# Tuning a helical minibinder against a bacterial GH26 domain-containing protein

Target, a bacterial GH26 domain-containing protein (possibly one domain of it): MLWDIDRNQEIGTIPHPDGWKALSERLDPAEFQAIIDELNSKIDGSKIQTSSWMPGADWTGTAYQAIYEKAARFDTQLAAKLFGLMVWYTFMQRDEYWAFGRFEKDGVPIEGLTYFRVDP

Starting binder, 65 residues: MSATEIVNEAMRRAREEGVDDPEALIDEIIDKYFPRRDRESKRVRFLRQVMYLALKSGLLREEFQ

Co-folded model of the target and the binder:
């Protein structure tokens, strides 16, 4: 479950409907699920995740490659945005609460959202 | 001030001044921004946990970089 700390509310909707449409229409169900499974394996046992840092530098051989090739059609900037939507969806579907926001590291804005495990 | 700005303030103070006791820093920041009647709210409980995780991990320490 997603919690927006600035709005002080649970968020159950997916932003950027055109991007979400690209993910849901251009990925096979098995590819979509493989991405969710790989993301959940990274989230399990963690308390902090920053979306732009989850995939690493090389997507080759990962489930994430389908986002780049099929959903984003080899557009690197679009692929990064669509990956962020998959991360958002993955956290939204989890049973526990994750508070999110856009934070800074050493005074510099972090690219993407950071998610913090919180207990009600 | 937004909850995001409050978290960034906690991290900035920890970077500039050091932090020996994250809970004491969090208590000080919560006292500054929230009246006593609101401190048991879900908003403040979640905000405390976010600040604690941010301070404890150093938000983007080596294991996140």
């Amino acid at each position: 479950m997603l919690w927006d700390i600035d709005r002080n509310q649970e968020i159950g909707t997916i932003p950027h409907p055109d991007g979400w449409k690209a993910l849901s229409e251009r990925l096979d169900p098995a590819e979509f699920q493989a991405i969710i499974d790989e993301l959940n394996s990274k989230i399990d046992g963690s308390k902090i995740q920053t979306s732009s840092w989850m995939p690493g530098a090389d997507w080759t051989g990962t489930a994430y490659q389908a986002i780049y090739e099929k959903a984003a059609r080899f557009d690197t900037q679009l692929a990064a945005k669509l990956f962020g939507l998959m991360v958002w969806y993955t956290f939204m579907q989890r049973d526990e609460y994750w508070a999110f926001g856009r934070f800074e590291k050493d005074g510099v804005p972090i690219e993407g959202l950071t998610y913090f495990r919180v207990d009600p | 001030m937004s909850a995001t700005e409050i978290v960034n303030e906690a991290m900035r103070r920890a970077r500039e001044e050091g932090v020996d006791d994250p809970e004491a820093l969090i208590d000080e920041i919560i006292d500054k921004y929230f009246p006593r009647r609101d401190r048991e709210s879900k908003r403040v409980r979640f905000l405390r946990q976010v600040m604690y995780l941010a301070l404890k991990s150093g938000l983007l320490r080596e294991e996140f970089q």

The site is mostly strands and loops. Binder helix 1 runs from target Ile5 and Asp6 to the loop carrying Phe103, Glu104 and Asp106. Helix 3 covers a largely hydrophobic target surface that includes Trp3, Ile48, Tyr97, Phe116 and Val118, then leads into the binder's C-terminal tail.

Every structure and outcome here comes from computation, with nothing measured at the bench. Each step mutates the running best, initially the starting binder.

## The end of helix 3 and the tail

Step 1 is A54G/L59F. Binder Ala54 rests against target Phe116, while Leu59, in the tail, has no lasting contact. The predicted effect is neutral, so neither mutation is kept. Phe59 reaches target Ile48, Thr50, Trp53 and Thr114, but Gly54 only grazes the surface. Losing a methyl group and putting flexible glycine in a helix may offset the ring's added packing.

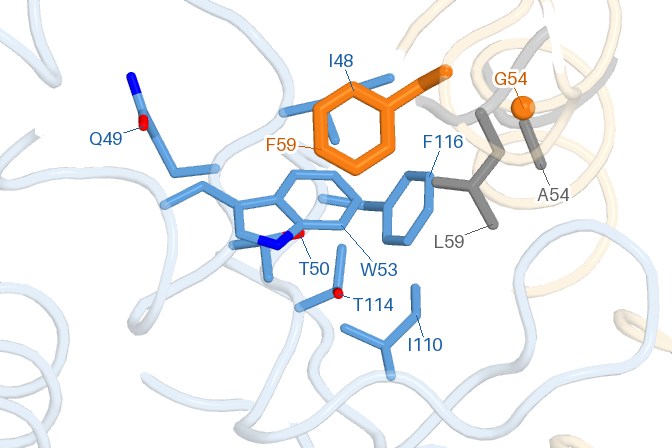
L59F and A54G near target Ile48, Trp53 and Phe116, with old side chains gray, new ones orange and target residues blue. Each close-up shows one of several predicted models, with close polar atoms joined by dashes; the text goes by what most predictions agree on, which may be fewer bonds.

Step 2, S57A/F64H, changes a helix 3 serine that brushes target Ile48 and a tail phenylalanine with no regular partner. By the score it is level with the running best, which stays. Ala57 brushes Ile48 just as lightly and His64 finds no partner, consistent with little change.

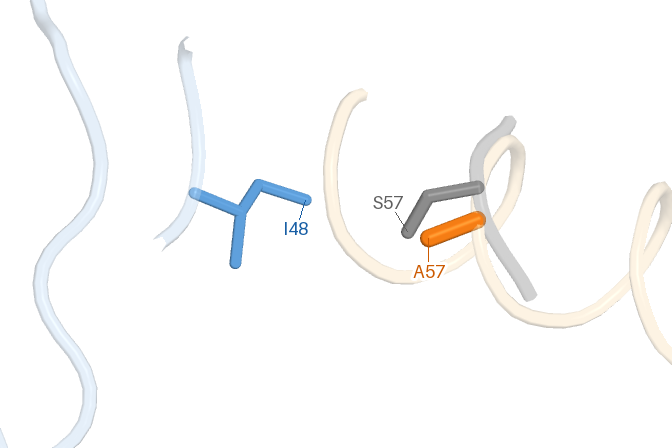
S57A beside target Ile48.

## Helix 1 and the middle of helix 3

Step 3 is T4Y/Q49N/Q65W. Binder Thr4 hydrogen-bonds to target Asp6 and touches Phe103. Binder Gln49 lies against target Val118 and Asp119, bonding to the latter's backbone, and Gln65 is free. The combination is computed to be strongly unfavorable and is dropped. Tyr4 keeps Phe103 but loses the Asp6 bonds, the shorter Asn49 keeps its hydrogen bond but loses packing against Asp119, and Trp65 stays free. Tyrosine may be too bulky here, though the shortening at 49 could also matter.

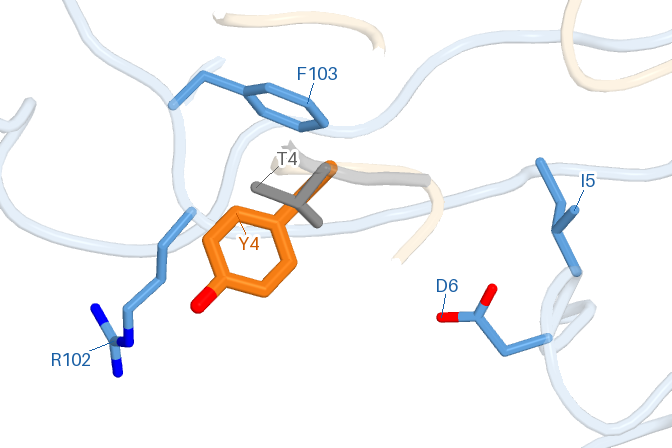
T4Y among target Ile5, Asp6, Arg102 and Phe103.

In step 4, M11Y/R15Q/Q49M, binder Gln49 changes along with Met11, which skims target Phe103 and Glu104, and Arg15, which touches target Asp106. This is predicted to impair binding, and the running best stands. Tyr11 meets Glu104, but Gln15 hardly reaches Asp106, and methionine cannot make glutamine's hydrogen bond to the Asp119 backbone. Binder Thr4 also loses its bonds to target Asp6, so lost polar contacts are a plausible cause.

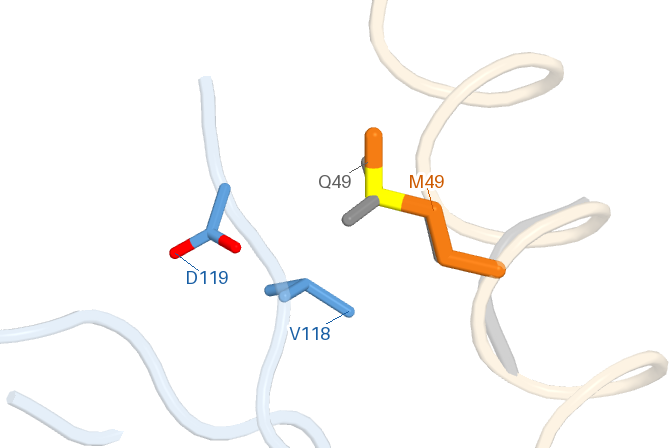
Q49M beside target Val118 and Asp119.

Step 5 is T4S/N8Q, both in helix 1. Binder Thr4 contacts target Asp6 and Phe103, while binder Asn8 touches target Glu104 and bonds to its backbone. The predicted effect is positive, and this becomes the running best. Gln8 keeps that bond and also reaches Phe103, as does binder Met11. Ser4 gives up the Asp6 bonds, while binder Arg43 forms a salt bridge there. The longer amide and smaller hydroxyl residue may seat the helix better against the target loop, but their contributions cannot be separated.

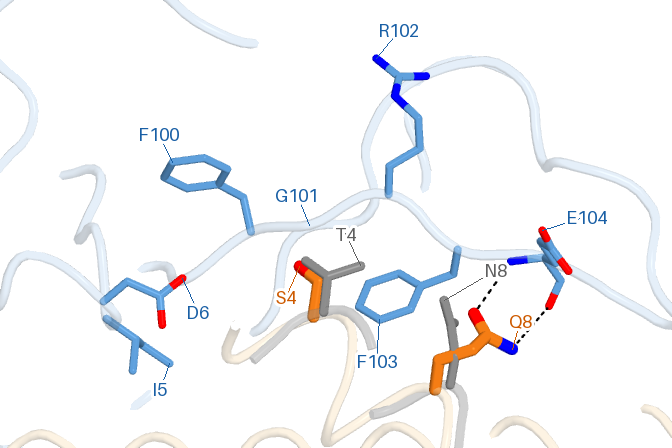
T4S and N8Q with target Asp6, Phe103 and Glu104.

Step 6 applies A3G/M11L/R15Y. Binder Ala3 touches target Ile5 and bonds through its backbone to Asp6, Met11 leans on target Phe103, and Arg15 now pairs with target Asp106. The result is computed to be about even and is not kept. Gly3 makes a backbone-to-backbone hydrogen bond with Ile5, and binder Ser2 and Ser4 bond to Asp6, but Leu11 and Tyr15 disengage. Gains at the start of the helix may cancel losses farther along.

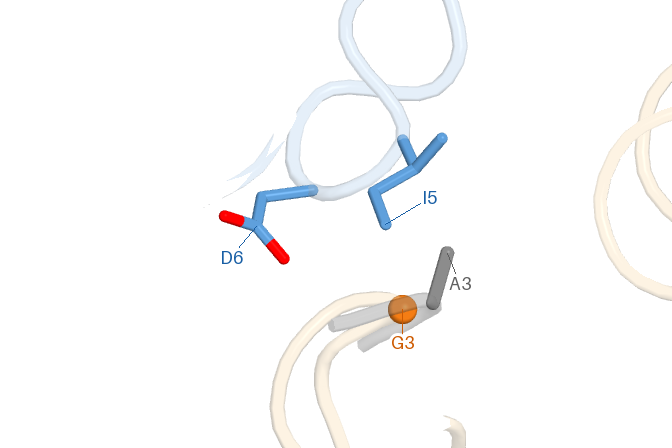
A3G next to target Ile5 and Asp6.

## Both ends of helix 3 and their neighbors

Step 7 is S4A/R43S/S57T. Binder Ser4 touches target Phe103, Arg43 contacts target Ile5 and Asp6, and Ser57 skims target Ile48. Predicted binding is essentially unchanged, so the running best stays. Ala4 retains Phe103, Thr57 settles against Ile48, and Ser43 hydrogen-bonds to target Trp3, Ile5 and Asn8. These gains may be balanced by losses, including the salt bridges from binder positions 15 and 43.

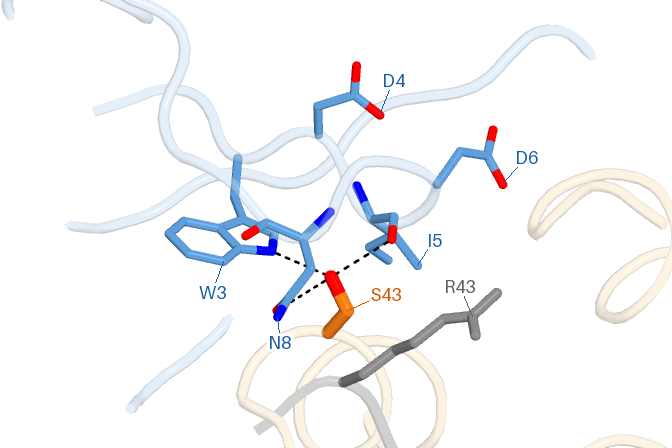
R43S among target Trp3, Ile5, Asp6 and Asn8.

Step 8 combines A3G/K42R/L59F. Binder Ala3 sits at target Ile5 and Asp6, Lys42 lies against target Trp3, and Leu59 has no stable partner. The design is superior by the score and becomes the running best. Gly3 again bonds to the Ile5 backbone, perhaps because removing the methyl allows a closer approach. Arg42 keeps Trp3 and adds a salt bridge to target Glu10. Phe59 nestles among target Ile48, Trp53, Phe103, Thr114 and Phe116, a mostly nonpolar patch suited to an aromatic ring. A3G and L59F may have been masked earlier by their companions, but no single mutation can be credited.

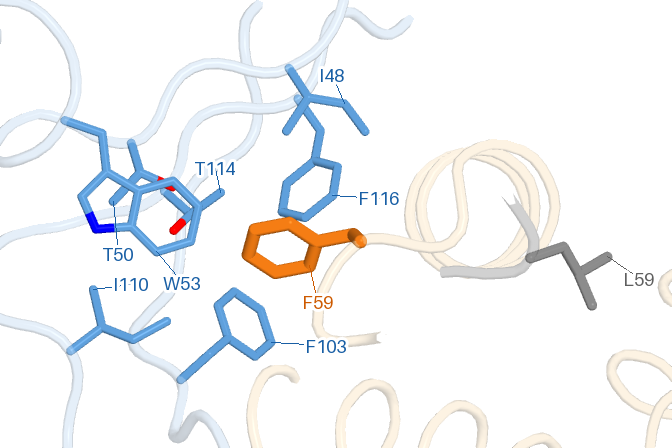
L59F among target Ile48, Trp53, Phe103, Thr114 and Phe116, with the old binder laid onto the new pose.

Step 9 is R43P/E62A/E63L. Binder Arg43 now touches and hydrogen-bonds to target Asn8, while neither tail glutamate holds a contact. The predicted effect is strongly negative, and the set is discarded. Leu63 finds target Trp53, but the binder shifts, Pro43 scarcely reaches Asn8, and binder Arg15 loses its salt bridge. Proline lacks a backbone NH and may disturb helix 3, while the more hydrophobic tail may encourage a different placement.

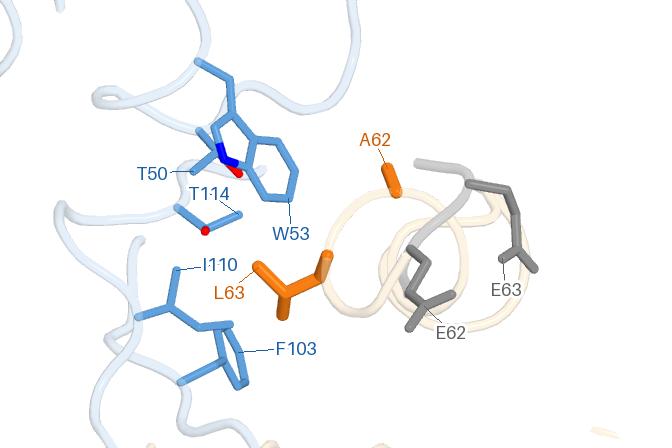
E63L and E62A near target Thr50, Trp53 and Phe103, with the old binder laid onto the new pose.

Step 10, R43P/E62A, replaces the same Asn8-bound arginine and free Glu62 while leaving binder Glu63 alone. It is inferior to the running best, though less severely, and is dropped. Pro43 touches target Trp3 and Asn8, but the binder shifts again and helix 1 loses hydrogen bonds to the backbone of target Arg102 and Glu104. The comparison suggests that E63L adds to the penalty in this background.

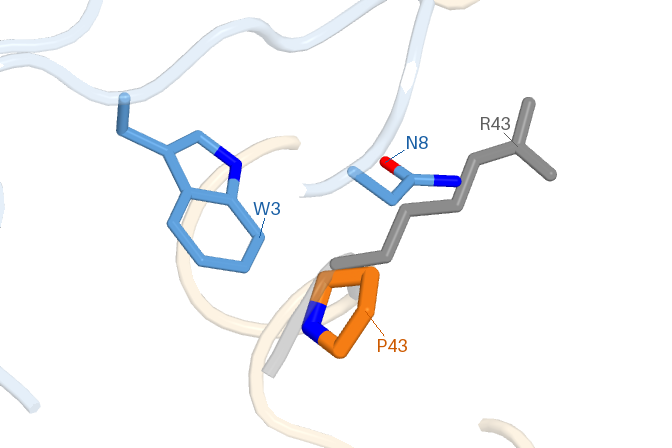
R43P beside target Trp3 and Asn8.

## The N-terminus and the hydrophobic face

Step 11 is S2T/P35A, both in loops. Binder Ser2 touches and hydrogen-bonds to target Asp6, and Pro35 has no consistent target contact. The computed effect is negligible, and neither is kept. Thr2 makes the same contacts, probably because it retains the hydroxyl, and Ala35 remains uninvolved.

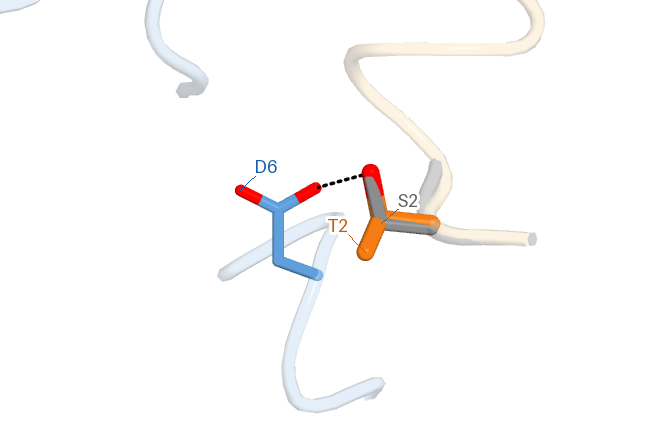
S2T next to target Asp6.

In step 12, R15E/A54N/F59Y, the outgoing binder residues are Arg15, paired with target Asp106, Ala54, now only grazing target Ile48 and Phe116, and Phe59 in its nonpolar patch. The set is computed to be unfavorable and is not kept. Asn54 touches Phe116, but Glu15 loses Asp106, plausibly through charge repulsion. Tyr59 keeps only Ile48 from the patch and bonds through its backbone to target Lys105. Its hydroxyl may be costly to bury, although that effect is not isolated.

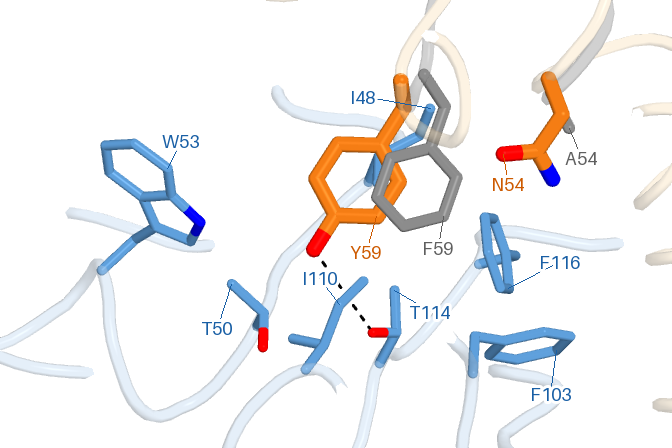
F59Y and A54N near target Ile48, Trp53, Phe103 and Phe116.

## Around target Trp3 and the binder's edges

Step 13 is P22Y/P35A/R43P. Neither binder proline, in helix 2 and the following loop, engages the target, while Arg43 bonds to target Asn8. The score barely moves, and the running best stays. Tyr22 and Ala35 remain free, and Pro43 rests against target Trp3 and Asn8. Proline at 43 can therefore be tolerated, so helix disruption alone cannot explain steps 9 and 10.

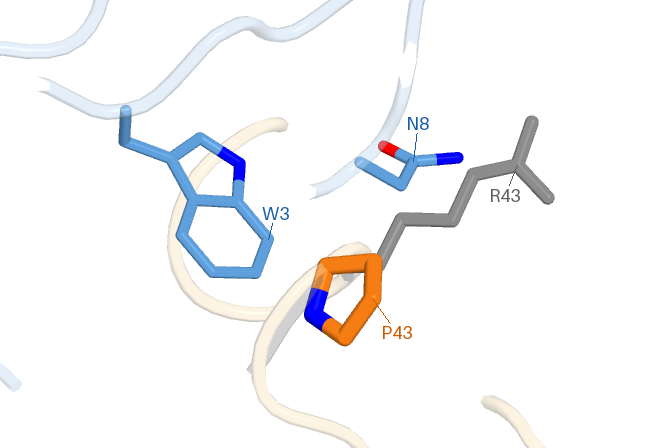
R43P with target Trp3 and Asn8.

Step 14 makes R42D/F46N/L47F in helix 3. Binder Arg42 contacts target Trp3 and Glu10, Phe46 sits among target Trp3, Tyr97, Val118, Asp119 and Pro120, and Leu47 touches target Ile5. The mutations are predicted to impair binding severely and are discarded. The binder can no longer be placed reliably, so there are no new contacts to interpret. Replacing the well-packed Phe46 with a small amide is a likely cause, but an aspartate near Glu10 and extra bulk at 47 could contribute.

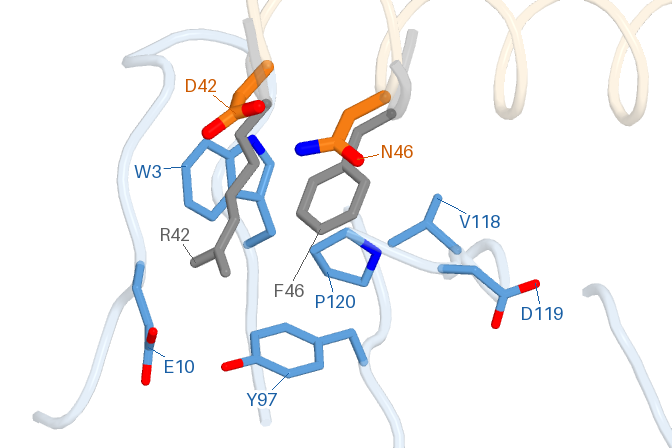
F46N and R42D with target Trp3, Glu10, Tyr97, Val118 and Pro120.

Step 15, R43P/K56E, changes the arginine at target Asn8 and a helix 3 lysine with no lasting contact. The predicted effect is neutral, leaving the running best in place. Pro43 again meets target Trp3 and Asn8, and Glu56 stays free. As in step 13, binder Arg42 loses its bridge to target Glu10 without a net penalty, suggesting that this bridge is dispensable.

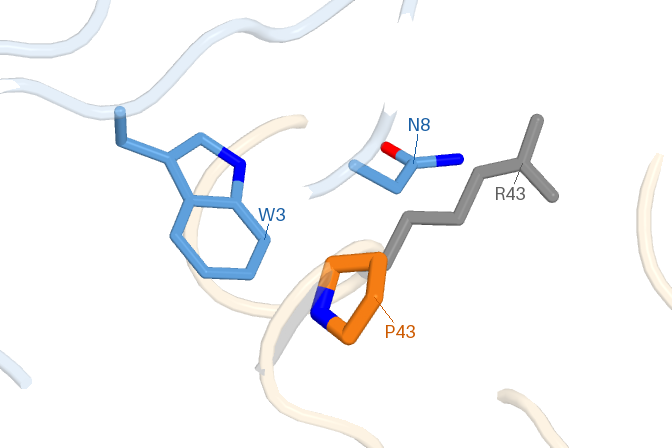
R43P near target Trp3 and Asn8.

Step 16 is S2T/E62A/E63L, covering the serine bonded to target Asp6 and the unengaged tail glutamates. It is comparable by the score and is not kept. Thr2 preserves the bond, Ala62 reaches target Trp53, and both new tail residues contact target Lys105, while binder Leu60 and Phe64 lose contacts. The tail seems to trade one set of contacts for another. These tail mutations and R43P thus carry a penalty only in the steps that combine them, which the contacts do not explain.

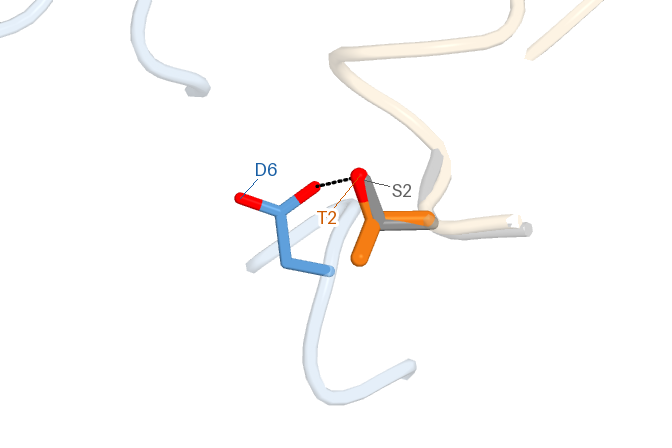
S2T beside target Asp6.

## The interface as a whole

The overall best is the design from step 8. It carries A3G/T4S/N8Q/K42R/L59F, is superior to the start by the score, and has a confidently predicted interface.

Its sequence: MSGSEIVQEAMRRAREEGVDDPEALIDEIIDKYFPRRDRESRRVRFLRQVMYLALKSGFLREEFQ

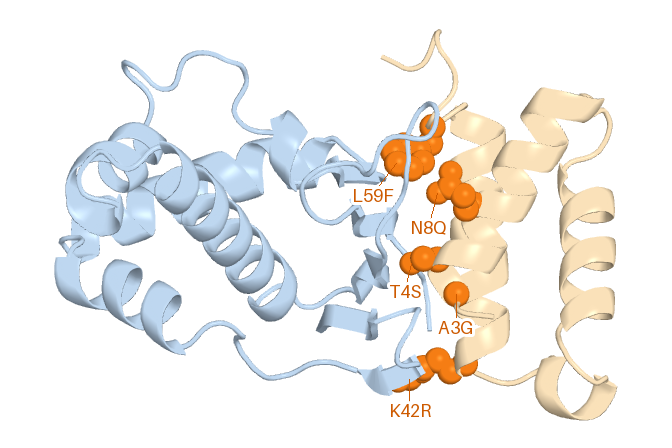
The whole final complex, with the target pale blue, the binder pale orange and side chains that differ from the start as orange spheres.

The predictions favor a hydrophobic face with an aromatic ring at either end: binder Phe46 among target Trp3, Tyr97 and Val118, and binder Phe59 among target Ile48, Trp53 and Phe103. Between them, binder Val50 and Leu53 cover target Phe116.

Along helix 1 they favor small residues at 3 and 4, with a hydroxyl at 2 for target Asp6. Binder glutamines at 8 and 49 reach the backbone of target Glu104 and Asp119, Met11 covers target Phe103, and arginines at 15 and 42 face acidic target residues, though neither salt bridge appears essential. Binder positions 22, 35, 56 and 57 tolerate the changes tried.

Since the mutations come in groups, the cautions are inferences. The predictions argue against bulk at 4, a small polar residue at 46, tyrosine at 59, acids at 15 or 42, shortening or removing the amide at 49, and proline at 43 combined with loss of the tail glutamates.